Client: The target is 14 kDa phosphohistidine phosphatase: MAAAEGLSRIPDVDIDPDGVFKYVLIRVRPAEGAGPGKDIVRGYSWAEYHADIYDKIAAEIEKQGYNCECLGGGRISHKSKEKKIHVYGYSVGFGRAKHSVSTEKLKSSYPDYKVTWADEGY

The starting nanobody, numbered sequentially, is: QVQLVESGGGLVQAGGSLRLACIASGRTSSIYAMAWFRQAPGKEREFVAAIRWVSGYAYYGESVKGRFTISRDNAKNTVYLQMNRLKPEDTAVYFCAAGGSRDGVRLDPSGFQFWGQGTQVTVSS

Predicted structure:
């Protein structure tokens, strides 16, 4: 396992292409050395609970030489035909992610989309 | 009701090691994570480490990452904290905690419903 792959090789966003699904916001930092790290968005319809996403993804990333922290979760509504993404809700277990941060990541990955967020919802 | 009993605390010189254990009993089906917190005199409780009960995924506080290892034995309802390369600033009462939820776990004291009485760890220079 090597930290030499660099933080940029970890995608900022990976979400399912359509649907309403749970997501988590994850802070990723190099396991060794100093550095601010980055926040990443992960959301998948296969997940019954937010911990299903976090435990799997964080374990995979940590094997690459990084440390992870869950910054909370919520839901994503992804409507690819309408080019709309809406970020809302919270994780009962991890708390509410700062959806404004998640939205900025999503806008960068989907620059032709209307990406909105709200704290309400579940 | 869940009862948590810690053991393994004591006096150790800087650079040394200790292994803490915490045994859970009672209605343990409500436990989704177990954790260690610590409290030095005059300070708030600080998160040390947690482990999700089923998956085994572990969380660590920044100040102990790389030195401490949390593990569990599900058959014995027991969580362990292996503390290596101990420093005087690790001196504290260490509390076992249990709780969390199926959806995740918050790593502050509010994330845990059950608490042990604590065990003293003292690291001399």
């Amino acid at each position: 396992m090597a930290a030499a792959e660099g933080l940029s090789r970890i995608p900022d966003v990976d979400i399912d292409p359509d649907g309403v699904f749970k997501y988590v916001l994850i802070r990723v930092r190099p396991a060794e050395g100093a550095g601010p790290g980055k926040d990443i968005v992960r959301g998948y319809s296969w997940a019954e609970y937010h911990a299903d996403i976090y435990d799997k993804i964080a374990a995979e990333i940590e094997k690459q030489g990084y440390n992870c922290e869950c910054l909370g979760g919520g839901r994503i509504s992804h409507k690819s035909k309408e080019k709309k993404i809406h970020v809302y809700g919270y994780s009962v277990g991890f708390g509410r992610a700062k959806h404004s941060v998640s939205t900025e990541k999503l806008k960068s990955s989907y620059p032709d989309y209307k990406v909105t967020w709200a704290d309400e919802g579940y | 009701q869940v009862q948590l009993v810690e053991s393994g605390g004591g006096l150790v010189q800087a650079g040394g090691s200790l292994r803490l254990a915490c045994i859970a009993s009672g209605r343990t089906s409500s436990i989704y994570a177990m954790a260690w917190f610590r409290q030095a005199p005059g300070k708030e409780r600080e998160f040390v480490a947690a482990i999700r009960w089923v998956s085994g995924y572990a969380y660590y506080g920044e100040s102990v990452k790389g030195r401490f290892t949390i593990s569990r034995d599900n058959a014995k309802n027991t969580v362990y904290l292996q503390m290596n390369r101990l420093k005087p600033e690790d001196t504290a009462v260490y509390f076992c905690a249990a709780g969390g939820s199926r959806d995740g776990v918050r790593l502050d004291p509010s994330g845990f419903q059950f608490w042990g009485q604590g065990t003293q760890v003292t690291v001399s220079s």

Consultant: All structures and binding effects here are computed, and none has been tested by experiment.

Client: What does the first step, A33S/Y57H/R106T in the nanobody, do?

Consultant: Y57 in CDR2 lies against the target's helical Y54, D55, A58 and E62, hydrogen-bonding to Y54 and E62. R106 in CDR3 grazes target residues 93–95, and A33 in CDR1 has no lasting contact.

The variant is predicted to bind better and becomes the working design. The smaller H57 keeps most of the packing and the bond to target E62, T106 brushes target G93, and S33 stays free. Binder V105 loses a backbone bond to G93, but binder Y59 gains a hydrogen bond to target D55 and packing against F94, while the binder's own E62 forms a salt bridge with target R29. These gains may explain the result, though no single mutation can be credited.

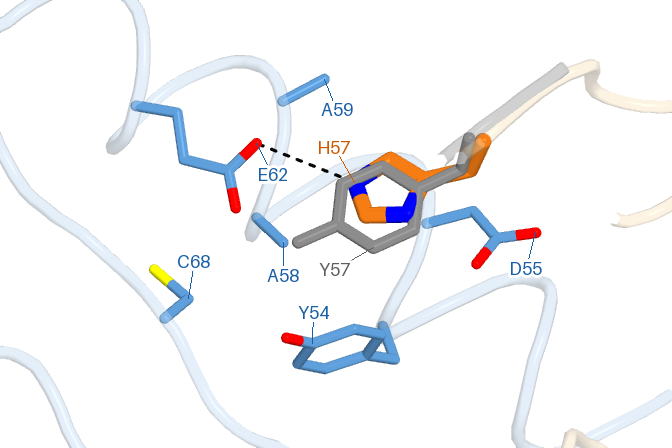
Y57H beside target Y54, D55, A58 and E62, with the old side chain gray, the new one orange and target residues blue. Throughout, dashed lines are the polar contacts of just the one model drawn; the discussion ignores those that don't recur across predictions.

Client: What about R52E/S101E/G104Q?

Consultant: R52 in CDR2 forms a salt bridge with target D55 and rests on A51. In CDR3, S101 and G104 skim the target around G93.

This is predicted to diminish binding sharply. No reliable complex emerges, so the new contacts are unknown, but glutamate facing target D55 would replace attraction with repulsion.

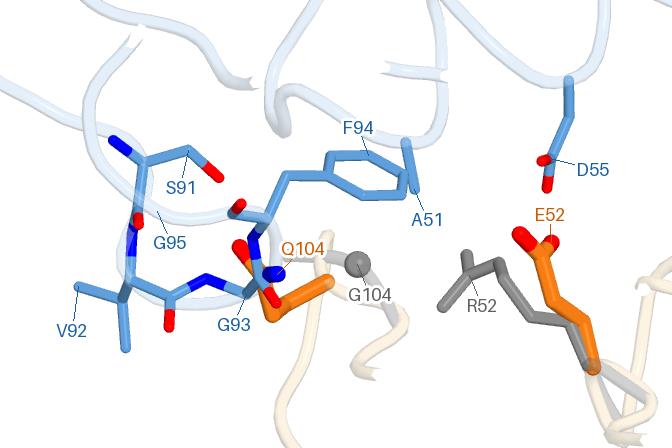
R52E and G104Q overlaid on the earlier pose, near target A51, D55 and G93.

Client: And Y59T/D103Y?

Consultant: Y59 in CDR2 lies against target Y54 and F94 and bonds to D55. D103 in CDR3 hydrogen-bonds to the target's H50 and S91 side chains and the backbone of H50, A51, V92 and G93.

The pair is predicted to be strongly deleterious. Tyrosine probably cannot fit aspartate's compact polar site, and threonine lacks the reach of Y59.

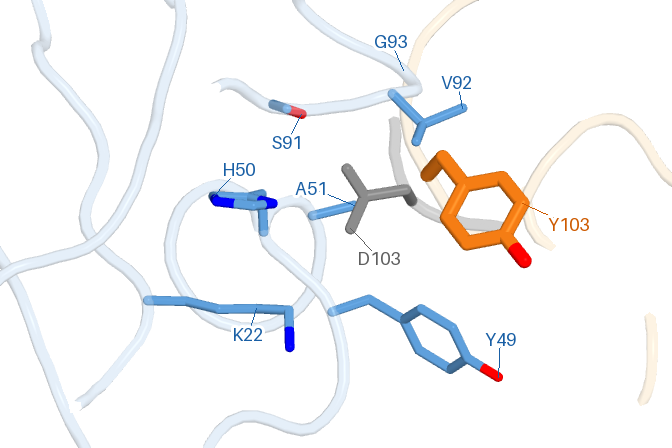
D103Y among target H50, S91, V92 and G93.

Client: How does S55G/R102K/G104A fare?

Consultant: S55 in CDR2 hydrogen-bonds to target D55, R102 in CDR3 bonds to and lies against target Y49, and G104 lightly touches target A51, G93 and F94.

Predicted binding is much worse, with no dependable placement. Glycine removes the hydroxyl that engages D55, and even alanine at 104 might crowd the loop.

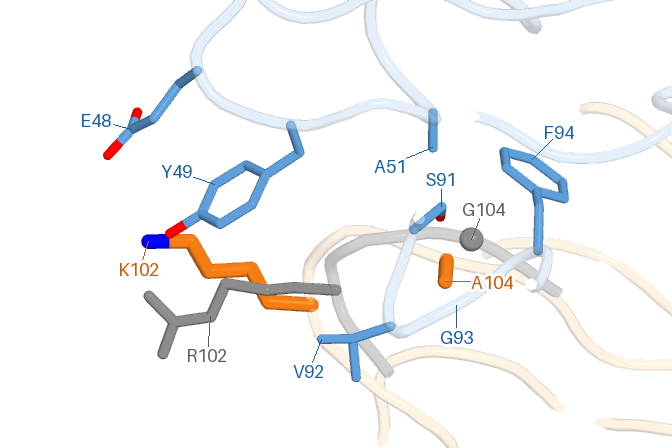
R102K and G104A overlaid on the earlier pose, near target Y49, A51 and G93.

Client: What happens with R52K/Y59W/V105M?

Consultant: R52 and Y59 both engage target D55, while V105 in CDR3 only brushes target G93 and F94.

These mutations are expected to reduce affinity greatly. Lysine keeps the charge but not arginine's flat, branched tip, and tryptophan keeps a ring but no hydroxyl, so shape may matter around D55.

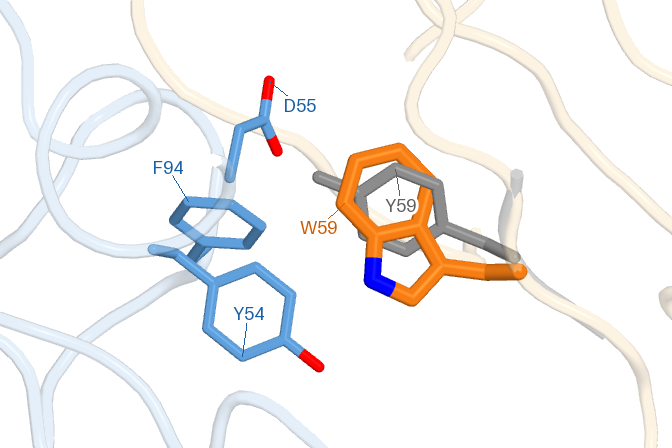
Y59W overlaid on the earlier pose, beside target Y54, D55 and F94.

Client: Next is R52T/R102L/D103T.

Consultant: R52 pairs with target D55, R102 meets target Y49, and D103 links target H50 to the loop at 91–93.

The set is predicted to impair binding severely. The threonines remove the charges from both the salt bridge and the hydrogen-bond network, which could suffice whatever leucine does.

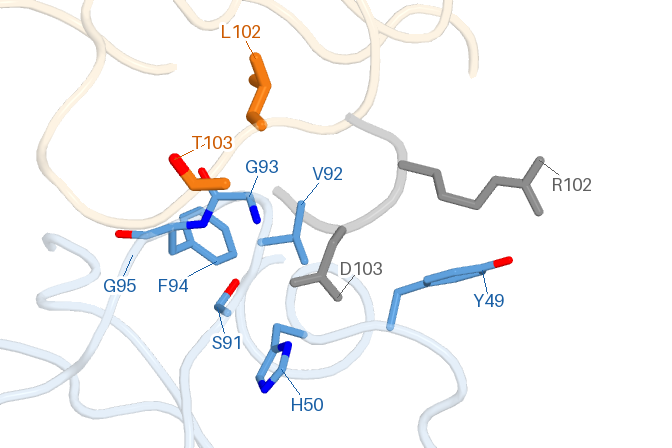
D103T and R102L overlaid on the earlier pose, near target Y49, H50 and S91.

Client: What of H57F/G104S/S110E?

Consultant: H57 sits on the target helix and bonds to its E62. G104 grazes the target, and S110 in CDR3 makes no persistent contact.

The variant is predicted to bind far worse. Phenylalanine cannot make that bond, but serine could also disturb the loop at 104, leaving the cause uncertain.

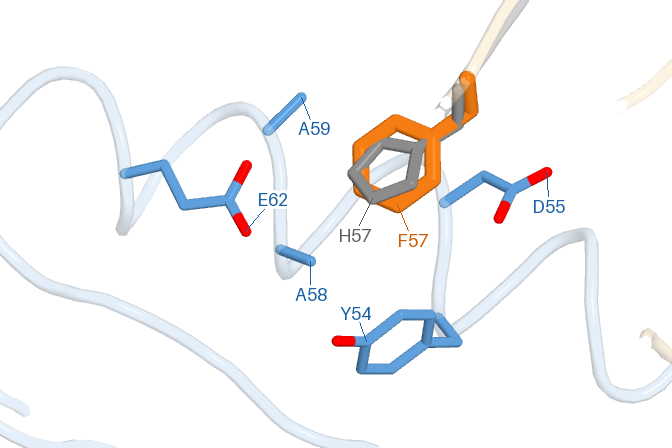
H57F overlaid on the earlier pose, along target Y54, A58 and E62.

Client: And R52Y/G104L?

Consultant: R52 supplies the positive partner for target D55, and both it and G104 lie near target A51.

A large drop in affinity is expected. Tyrosine cannot form the salt bridge, and leucine may be too bulky so close to the target.

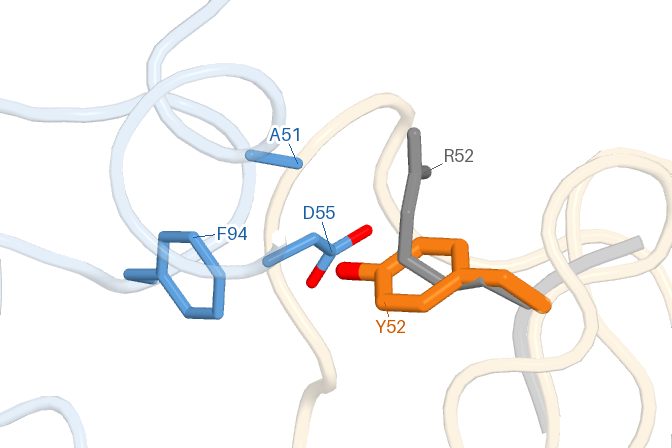
R52Y overlaid on the earlier pose, near target A51, D55 and F94.

Client: How about W53L/H57Y/D103E?

Consultant: W53 in CDR2 has no stable contact, H57 lies along the target helix, and D103 bonds to target H50, S91 and nearby backbone.

This is predicted to be highly deleterious. Tyrosine already fits position 57 in the starting design, so suspicion falls elsewhere. Glutamate's extra carbon may push the carboxylate past its partners, or W53 may support its own loop.

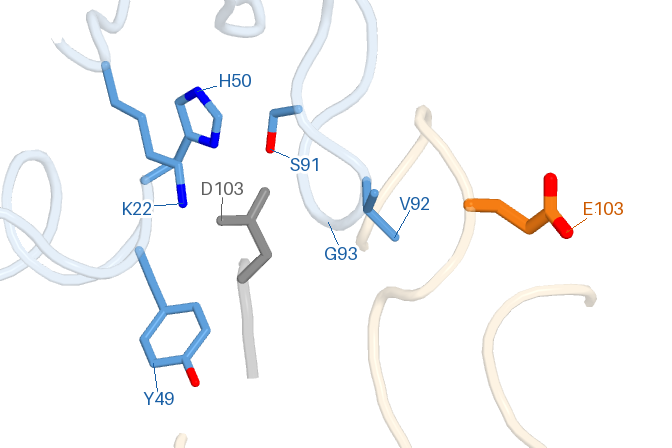
D103E overlaid on the earlier pose, among target H50, S91 and G93.

Client: What does Y59T/D103L/G104W do?

Consultant: Y59 spans target Y54, D55 and F94, while D103 and G104 sit beside target G93.

It is predicted to diminish binding drastically. Leucine approximates aspartate's shape but its side chain cannot hydrogen-bond. Losing one ring at 59 and adding another at 104 may compound the problem.

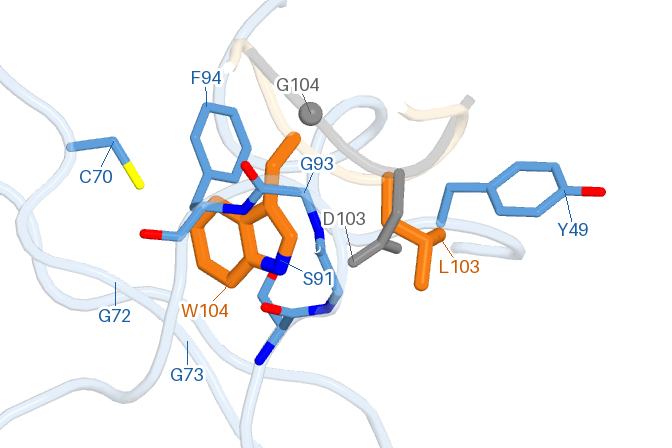
D103L and G104W overlaid on the earlier pose, near target S91, G93 and F94.

Client: Then Y59W/R102L/V105G?

Consultant: Y59 bonds to target D55, R102 rests on target Y49, and V105 skims target G93 and F94.

Together they are predicted to impair binding heavily. Tryptophan may fit poorly between target Y54 and F94, and glycine could loosen CDR3.

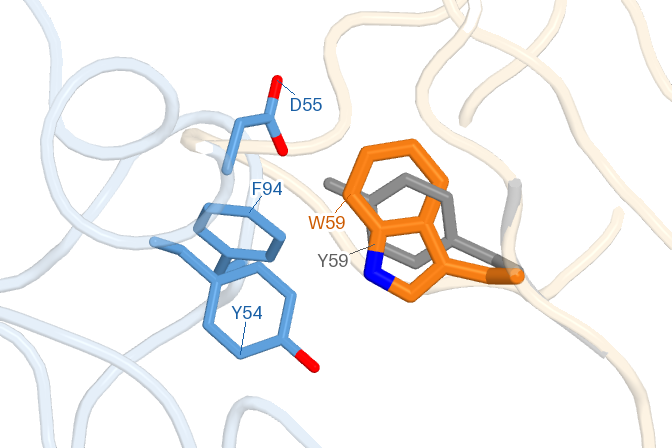
Y59W overlaid on the earlier pose, near target Y54, D55 and F94.

Client: What about R102H/L107P?

Consultant: R102 packs against and hydrogen-bonds to target Y49. L107 in CDR3 has no lasting contact.

The pair is predicted to boost binding greatly and gives the new working design. H102 still lies against Y49 without the hydrogen bond, so that bond appears dispensable. P107 stays off the target, but neighboring T106 gains a hydrogen bond to the backbone of target G93. Histidine's ring may suit the tyrosine, and proline may stiffen the loop in a useful shape, but their contributions cannot be separated.

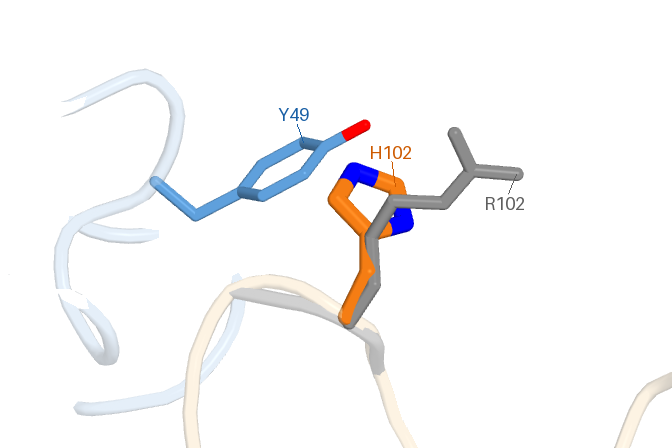
R102H beside target Y49.

Client: How does S101Q/D103E/G104L fare?

Consultant: S101 and G104 brush the target around G93, flanking D103 and its bonds to target H50 and S91.

Much worse binding is predicted, with no trustworthy arrangement. All three side chains grow, plausibly overfilling the space where CDR3 meets the target.

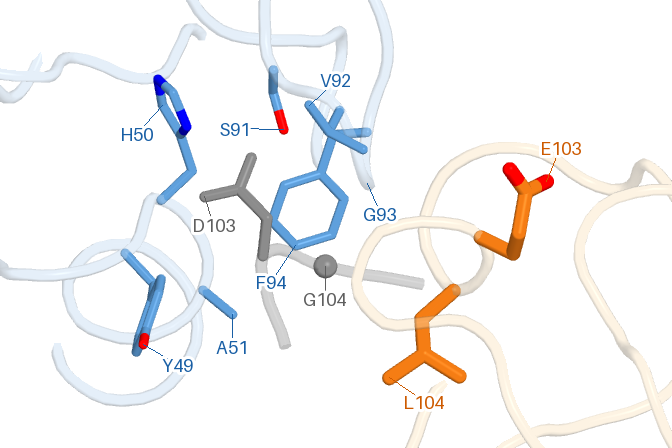
D103E and G104L overlaid on the earlier pose, near target H50, S91 and F94.

Client: And H57L/D103Y?

Consultant: H57 now rests on target Y54, D55, A58 and A59, without its bond to E62. D103 retains its network around target H50.

This is expected to reduce affinity steeply. Tyrosine again probably disrupts that network, which obscures whether leucine is acceptable at 57.

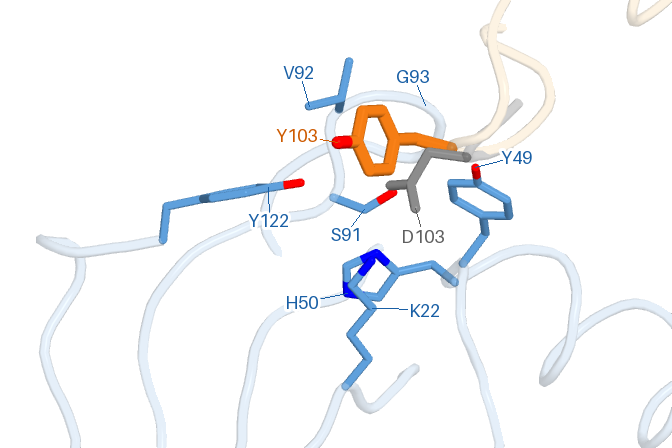
D103Y overlaid on the earlier pose, among target Y49, H50 and S91.

Client: What happens with Y59H/G104S?

Consultant: Y59 touches target Y54, F94 and D55, and G104 sits just off target A51, G93 and F94.

The variant is predicted to bind considerably worse. Histidine may be too short to reach D55, and CDR3 may need a backbone conformation that favors glycine.

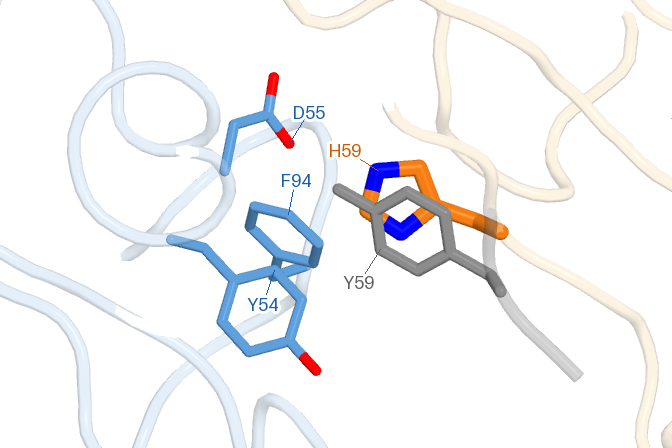
Y59H beside target Y54, D55 and F94.

Client: What of S55R/Y59W/S101G?

Consultant: Binder S55 and Y59 each hydrogen-bond to target D55, while S101 grazes target V92 and G93.

The combination is predicted to be very deleterious. Arginine complements D55 in charge but may crowd a residue already served by R52. Tryptophan at 59 is equally suspect.

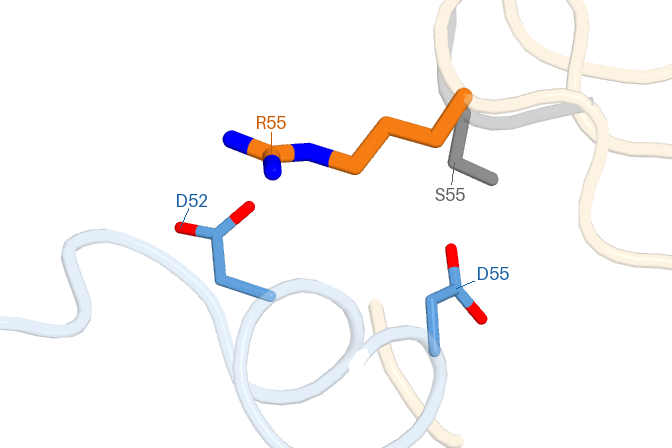
S55R overlaid on the earlier pose, near target D52 and D55.

Client: How about Y59Q/G104A?

Consultant: Y59 places its ring against target Y54 and F94 and bonds to D55. G104 lightly meets the target's F94 loop.

These are predicted to impair binding substantially. Glutamine can hydrogen-bond but offers no aromatic surface, and alanine may restrict the loop.

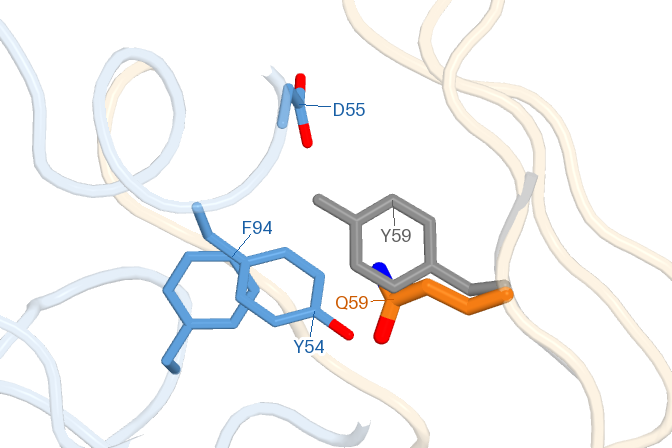
Y59Q overlaid on the earlier pose, near target Y54, D55 and F94.

Client: And Y59S/D103E?

Consultant: Y59 and D103 each connect the target's helix to its loop at 91–94.

Binding is predicted to diminish greatly. Serine keeps a hydroxyl and glutamate a carboxylate, but both probably hold them at the wrong distance.

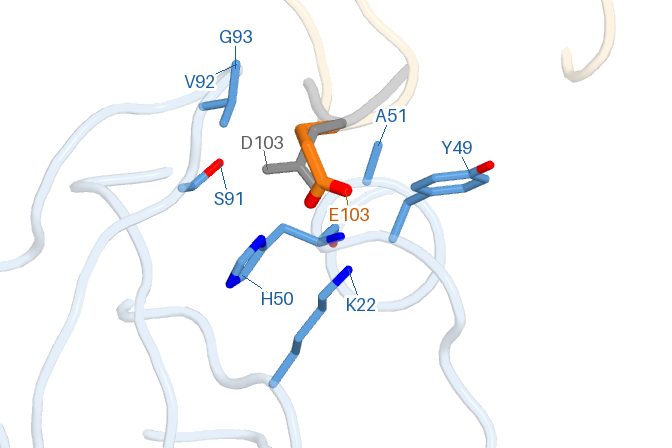
D103E overlaid on the earlier pose, near target H50, S91, V92 and G93.

Client: Which design is best overall?

Consultant: The one carrying A33S/Y57H/R102H/R106T/L107P, which is predicted to bind far better than the start: QVQLVESGGGLVQAGGSLRLACIASGRTSSIYSMAWFRQAPGKEREFVAAIRWVSGHAYYGESVKGRFTISRDNAKNTVYLQMNRLKPEDTAVYFCAAGGSHDGVTPDPSGFQFWGQGTQVTVSS

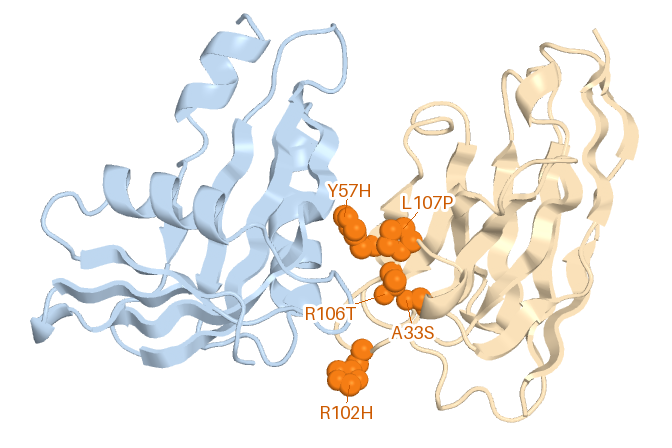
The final complex, with the target pale blue, the binder pale orange and side chains that differ from the start as orange spheres.

Client: What does this target want from a binder?

Consultant: The predictions favor a short carboxylate at binder position 103, bonding to target H50, S91 and surrounding backbone, with glycine beside it at 104. They favor surrounding target D55 with arginine at 52, serine at 55 and tyrosine at 59, whose ring also meets target Y54 and F94.

The preferred design puts histidine at 57 on the target helix and at 102 against target Y49. Threonine at 106 bonds to target G93, with proline following it, and framework K65 rests on target N67.

The predictions argue against replacing R52, Y59 or D103, even with similar residues, and against adding a side chain at 104. Since every step combines mutations, these preferences are inferred from recurring patterns and modeled contacts.